A nanobody against an archaeal DUF504 protein

The target was a DUF504 domain-containing protein from Candidatus Woesearchaeota archaeon, possibly a single domain of it.

Target sequence: METIVELMNKIKWKEEDKSKFKIAYLDRFKDELQEIKFLDIKEINKFSMIIAMDFGDVEIPLHRIRKVYRDNVCIWKRD

Starting nanobody, numbered sequentially along the chain: QVQLQESGGGLVQAGGSLRLSCAASGNTSGIGGMGWYRQAPGKEREFVAAIYSGGDTKYADSVKGRFTISRDNAKNTVYLQMNSLKPEDTAVYYCASNNPDYWGQGTQVTVSS

Co-folded model of the target and the binder:
């Protein structure tokens, strides 16, 4: 299975319609997955991503990502 | 890199109050929320309360109505006001950031009967 970094970069650079993609990451305090649109990601770094939120940008470690969806179908998951 | 520094712990009689503080320093841009966990001897660390940068709060059921979390955005500091303290609230209280994953060193709270 490809790494989350490989998949995220593939979507960023090779996908024609990025609006089809959502990312689910673990919110530490809620102990629940939170979904975001791929298009809300401003930056993908080696170990983290920067997400645009209403109140400002938030940095999320990539190890928090648990699922990736294309058109609401899970195409990648772990743990 | 972020450091989280707790303060305000101590010894208090049951029914009393304490206010914990957690100050964040370093590169604090991108922190999405801060909160508190606690760990009593022989128990697992458990969630207590959190406040997100947008203002939303979350509390564990065991502390609802007794504890209040608040944030001073200008100081990058969160506070945990603990009222009506019980002996079962005795624990080391740890400050934590939601994103990224940072922990404080912990501050002891001891509630005597």
């Amino acid at each position: 299975m490809e790494t989350i970094v490989e998949l995220m970069n593939k979507i960023k650079w090779k996908e024609e319609d990025k609006s089809k993609f959502k990312i689910a990451y673990l919110d530490r305090f809620k102990d629940e997955l939170q979904e975001i649109k791929f298009l809300d990601i401003k930056e993908i770094n080696k170990f983290s991503m920067i997400i645009a939120m209403d109140f400002g940008d938030v940095e999320i470690p990539l190890h928090r990502i648990r699922k990736v969806y294309r058109d609401n179908v899970c195409i990648w998951k772990r743990d | 890199q972020v450091q989280l520094q707790e303060s305000g712990g101590g010894l208090v009689q049951a029914g009393g109050s304490l206010r914990l503080s957690c100050a964040a320093s370093g590169n604090t841009s991108g922190i999405g929320g801060m909160g508190w966990y606690r760990q009593a001897p022989g128990k697992e660390r458990e969630f207590v309360a959190a406040i997100y940068s947008g203002g939303d709060t979350k509390y564990a059921d065991s502390v609802k109505g007794r504890f209040t979390i608040s944030r001073d955005n200008a100081k990058n500091t969160v506070y945990l006001q603990m009222n009506s303290l019980k002996p079962e609230d005795t624990a080391v209280y740890y400050c934590a950031s939601n994103n990224p994953d940072y922990w404080g060193q912990g501050t002891q709270v001891t509630v005597s009967s």

All structures and binding effects here are model predictions, and experiments might show otherwise.

As a variant of the starting design, the first template, G35->M was predicted to be a much weaker binder. G35, in CDR1, had only grazed the target's loop residue F29, and the mutant could not be placed reliably. There may have been no room for a long side chain.

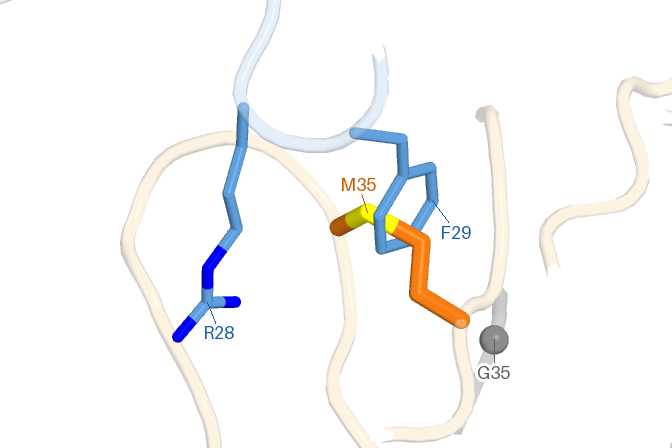
G35->M overlaid on the template's pose near target R28 and F29, with the old side chain gray, the new one orange and target residues blue. Only one of the repeated predictions is pictured each time, with dashes for its possible hydrogen bonds; the text counts only contacts that most of the models share.

On the prediction for G35->F/K58->Y, binding would be much weaker. K58, in CDR2, had rested against target F29 and K30, and no dependable complex emerged. Bulk at position 35 was again suspect, though the two edits could not be separated.

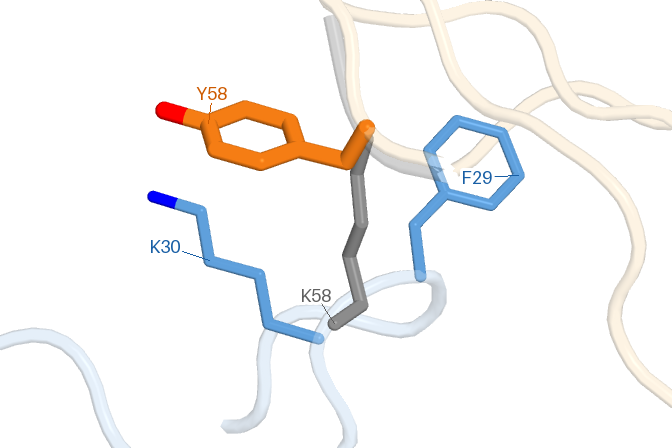
K58->Y overlaid on the template's pose beside target F29 and K30.

Consider A96->V, in CDR3, which tended to leave modelled binding alone. Valine turned a glancing contact with target R28 and F29 into a closer fit. Binder K58 traded its packing against F29 for a hydrogen bond to that residue's backbone and a salt bridge with target D31, while binder S97 lost its backbone hydrogen bond to R28. Gains and losses apparently cancelled, and the edit was not kept.

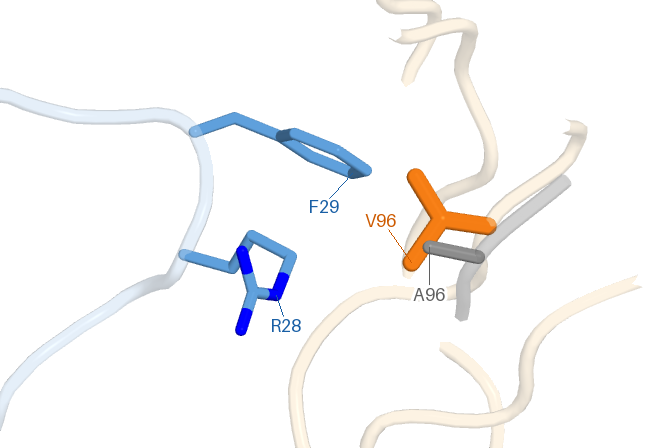
A96->V beside target R28 and F29.

As a variant of the template, Y102->D was a far weaker binder in the model. This CDR3 tyrosine had hydrogen-bonded to target R28 through its backbone, and the mutant's placement was uncertain. Aspartate has the same backbone atoms, so that contact alone did not explain the loss.

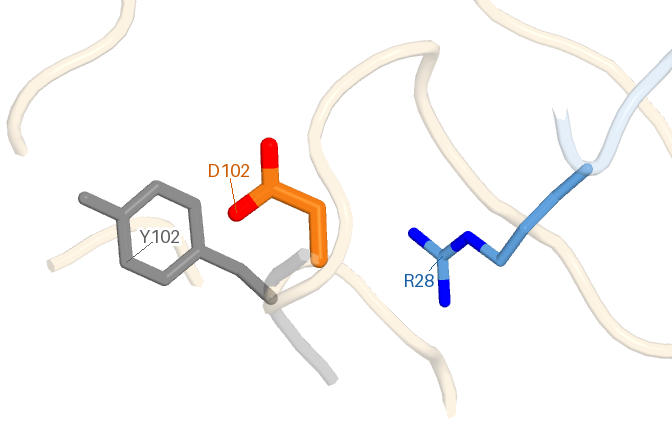
Y102->D near target R28.

On this prediction, Y52->V would weaken binding greatly. The CDR2 tyrosine had hydrogen-bonded to target D27 and lain against D27, F29 and K30. No trustworthy arrangement was found with valine, which lacks both the hydroxyl and the broad ring that probably served this mixed polar and nonpolar patch.

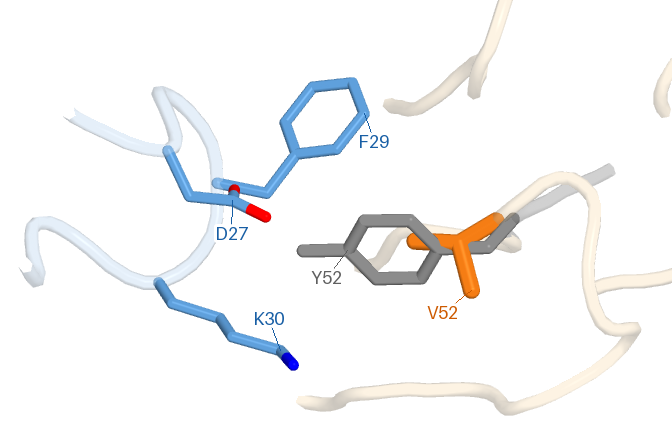
Y52->V overlaid on the template's pose beside target D27, F29 and K30.

Consider the CDR3 pair S97->T/D101->H, which worsened predicted binding sharply and left the complex ill defined. S97 had made a backbone hydrogen bond to target R28, while D101 had touched R28 and formed a salt bridge with R64 in a target helix. Removing an acid from beside two arginines was a plausible cause, but the added methyl at 97 could also have contributed.

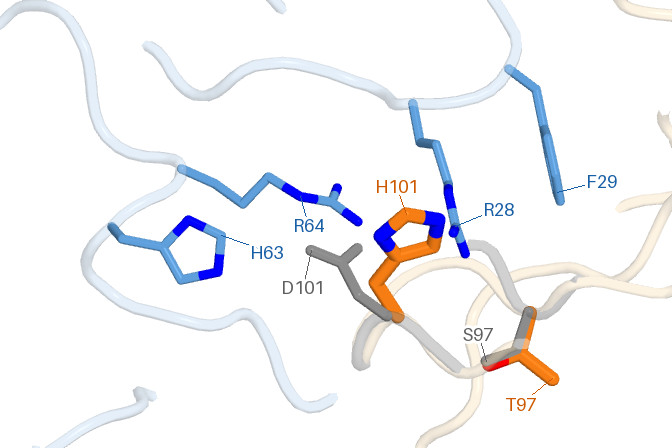
S97->T/D101->H overlaid on the template's pose among target R28, F29, H63 and R64.

The single mutant S97->Y was expected to be a weaker binder than the template. It had no reliable binding geometry. A large ring may have disturbed the stretch of CDR3 whose backbone met target R28.

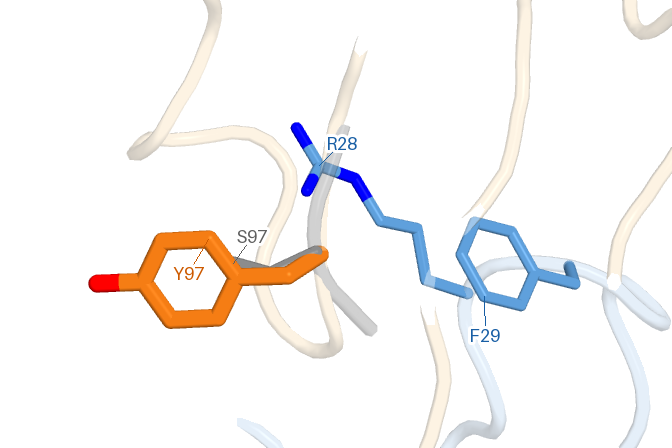
S97->Y overlaid on the template's pose near target R28 and F29.

By the model's estimate, A50->G would make binding stronger. The CDR2 alanine had pressed against target F29, whereas glycine scarcely reached it, and binder K58 also lost its packing there. Lost contacts did not explain a gain, although the F29 ring may have settled better with more room. This mutant became the template.

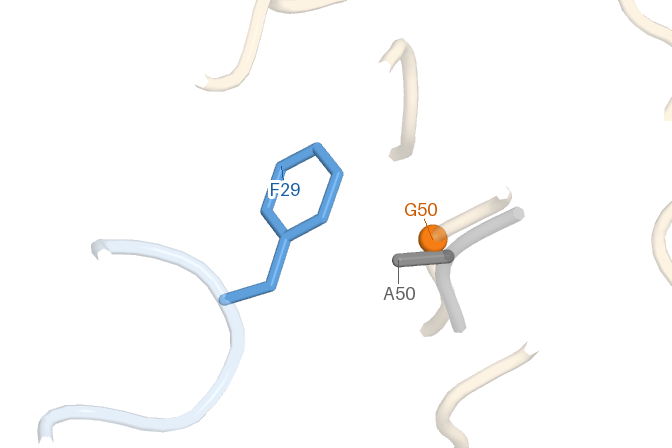
A50->G beside target F29.

Consider A96->V on this new template, where it worsened computed binding severely. Alanine had still only brushed target R28 and F29, but the valine mutant now lacked a convincing placement. The contacts gave no reason for the difference, yet an edit tolerated alongside binder A50 evidently did not transfer to G50.

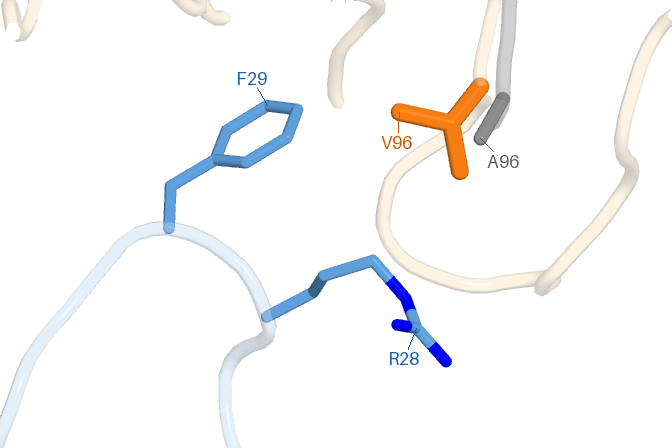
A96->V near target R28 and F29.

As a variant of the template, S53->V was predicted to be a stronger binder. Both residues at this CDR2 position lay against F55 in a target loop, and nonpolar valine may have suited the ring better. Binder N99 also gained a hydrogen bond to the backbone of target E59. The edit was carried forward.

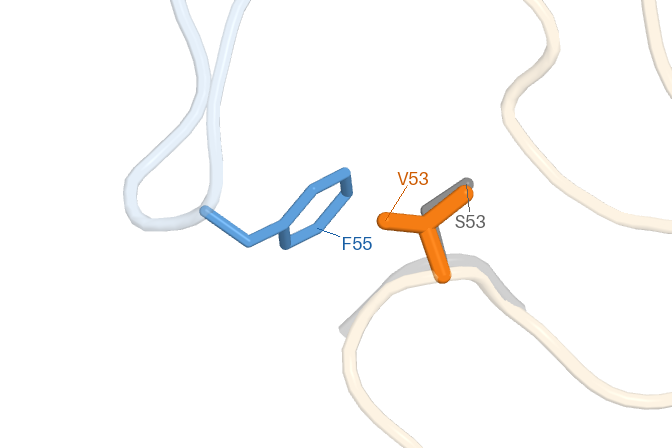
S53->V beside target F55.

On the prediction for K58->F/N99->Y/P100->L, binding would be stronger. Binder F58 covered target F29 as well as K30. In CDR3, N99 had touched target I60 and bonded to the E59 backbone, whereas tyrosine spread across the strand residues Y25, D27, V58 and I60 and made a backbone hydrogen bond to R64. L100 kept proline's contact with target E59, reached P61 and made a backbone hydrogen bond to R28. Binder V53 lost its contact with F55, and N98 its bond to R64. Broader nonpolar coverage probably outweighed these losses, though no single edit could be credited. All three entered the template.

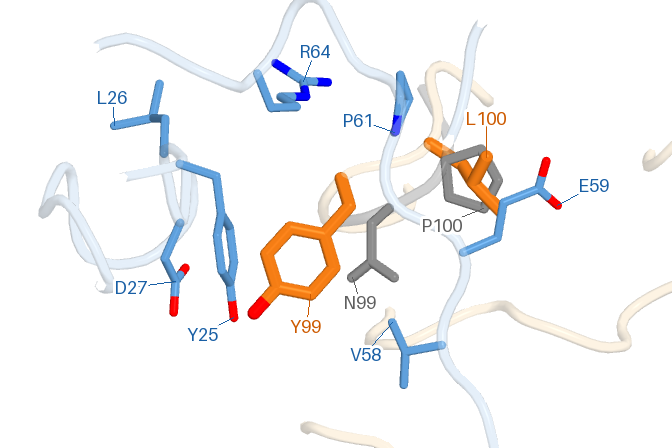
N99->Y/P100->L among target Y25, L26, D27, V58, E59, P61 and R64.

Consider L100->K, which made modelled binding much worse. Lysine still lay against target E59 and P61 and added a salt bridge with E59, while binder D101 gained another with target R28. However, the backbone hydrogen bond from position 100 to R28 disappeared. That bond and leucine's nonpolar surface may have been worth more than the ion pairs, which must pay the cost of shedding water.

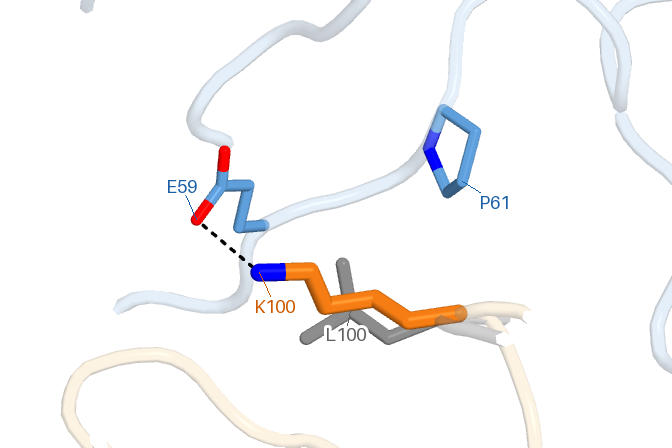
L100->K beside target E59 and P61.

As a variant of the template, I31->V/N98->V was computed to be a stronger binder. Position 31, in CDR1, had no lasting target contact either way. In CDR3, V98 gave up asparagine's hydrogen bond to target D27 but stayed against F29 and bonded to R28 through its backbone. A nonpolar neighbour may have suited F29, although neither edit was tested alone. Both were retained.

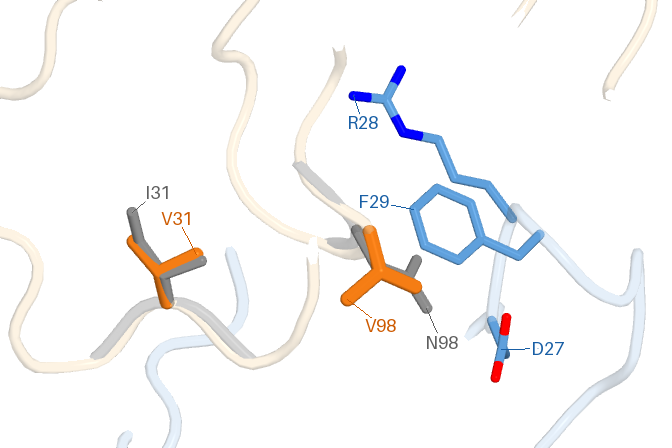
I31->V/N98->V with target D27, R28 and F29.

On the prediction for G54->W/A96->I/Y99->D, binding would be far weaker. No reliable complex was obtained. G54, in CDR2, had been in marginal contact with target F55, and A96 with R28 and F29, so either enlargement might have caused crowding. Aspartate also replaced the broad Y99 ring with a negative charge near target D27. Any of the three could have been responsible.

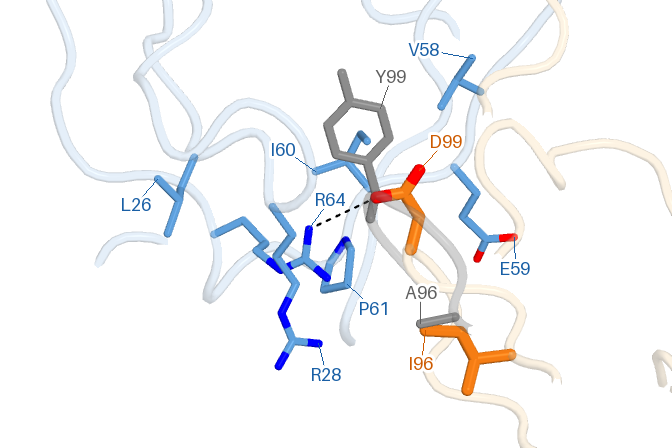
A96->I/Y99->D near target L26, R28, V58, E59, I60, P61 and R64.

Consider G50->F/S97->L, which greatly worsened predicted binding and left the binder's position unresolved. Phenylalanine added bulk where glycine had skirted target F29, and leucine enlarged a residue whose backbone had bonded to R28. Both fitted the earlier signs of limited space, but their effects could not be told apart.

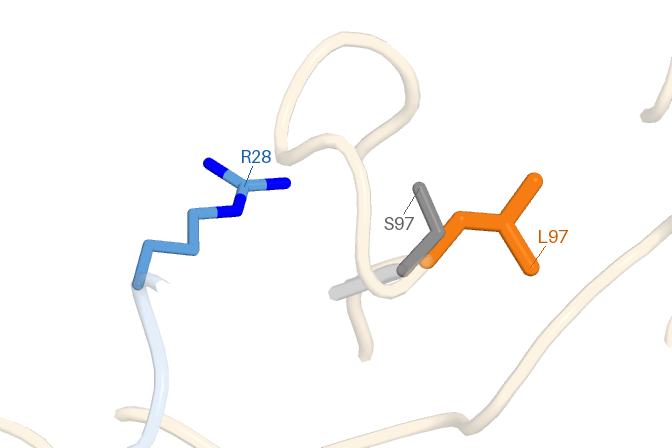
S97->L overlaid on the template's pose near target R28.

As a variant of the template, G33->A/Y99->D was expected to be a much weaker binder. The nanobody was modelled in a different pose. Position 33, in CDR1, went from lightly touching target F29 to resting against W13, and D99 paired with target K12 in place of tyrosine's contacts along the strands. These new contacts seemed to reflect displacement from the original site, which either edit might have caused.

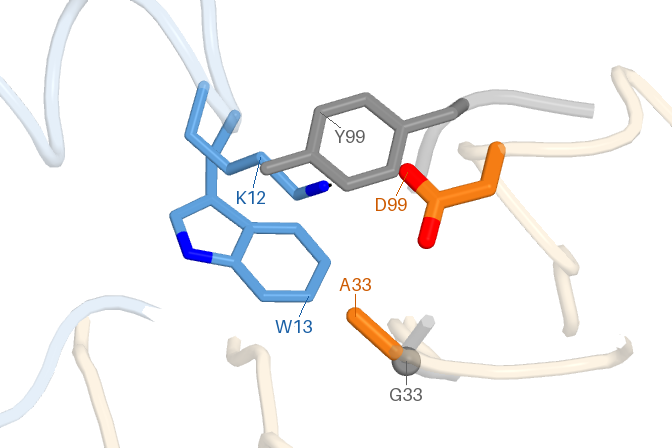
G33->A/Y99->D near target K12 and W13, with the old binder overlaid on the new pose.

On this prediction, G33->F would make binding much weaker. Glycine had sat at the edge of target F29, and the mutant could not be positioned with confidence. As at binder position 35, a slight contact apparently did not mean that there was space to fill.

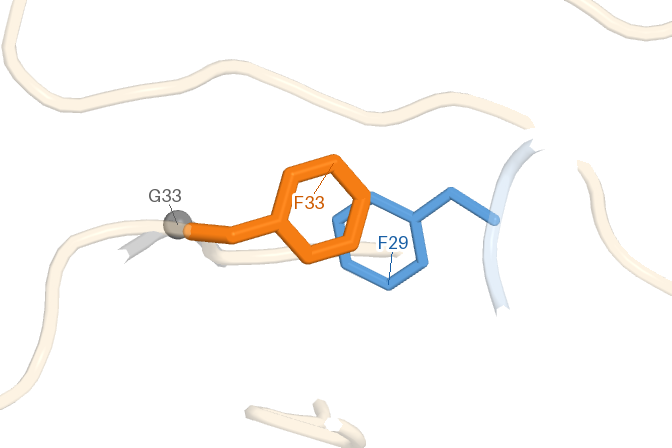
G33->F overlaid on the template's pose beside target F29.

The best design overall carried I31->V/A50->G/S53->V/K58->F/N98->V/N99->Y/P100->L. It was predicted to bind far better than the starting nanobody, with a confidently modelled interface.

Final sequence: QVQLQESGGGLVQAGGSLRLSCAASGNTSGVGGMGWYRQAPGKEREFVAGIYVGGDTFYADSVKGRFTISRDNAKNTVYLQMNSLKPEDTAVYYCASVYLDYWGQGTQVTVSS

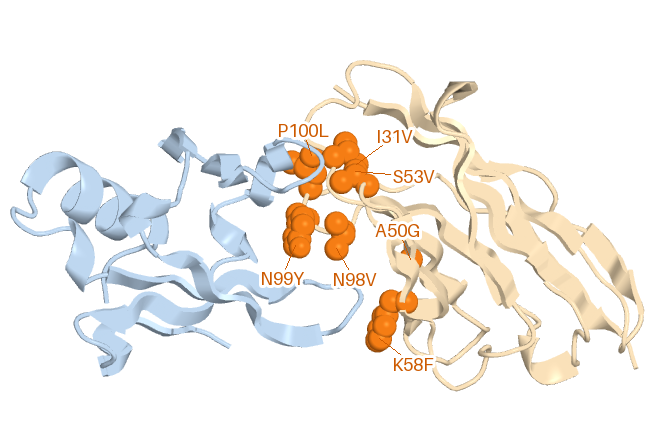
The whole final complex, with the target pale blue, the binder pale orange and side chains that differ from the start as orange spheres.

The predictions favored a binder built around the target's R28 and F29. Aromatic binder residues Y37, F47, Y52 and F58, together with V98, surrounded F29, and Y52 also supplied a hydrogen bond to target D27. Target R28 was held by hydrogen bonds from Y37 and the backbones of S97, V98 and L100, with framework W103 alongside. On the neighbouring strands, the favored design offered a broad aromatic at 99 and a nonpolar leucine at 100. Binder D101 provided an acid for target R64 and a hydrogen bond to H63, while the G30 backbone paired with that of target E59.

The models also favored keeping binder positions 33, 35, 50, 96 and 97 small and retaining the tyrosines at 52 and 102. They disfavored lysine at 100 despite the added salt bridges, and probably aspartate at 99, though that was only tried with other edits. Overall, they favored aromatic and nonpolar coverage with intact backbone hydrogen bonds, and no added bulk at the small positions around target R28 and F29.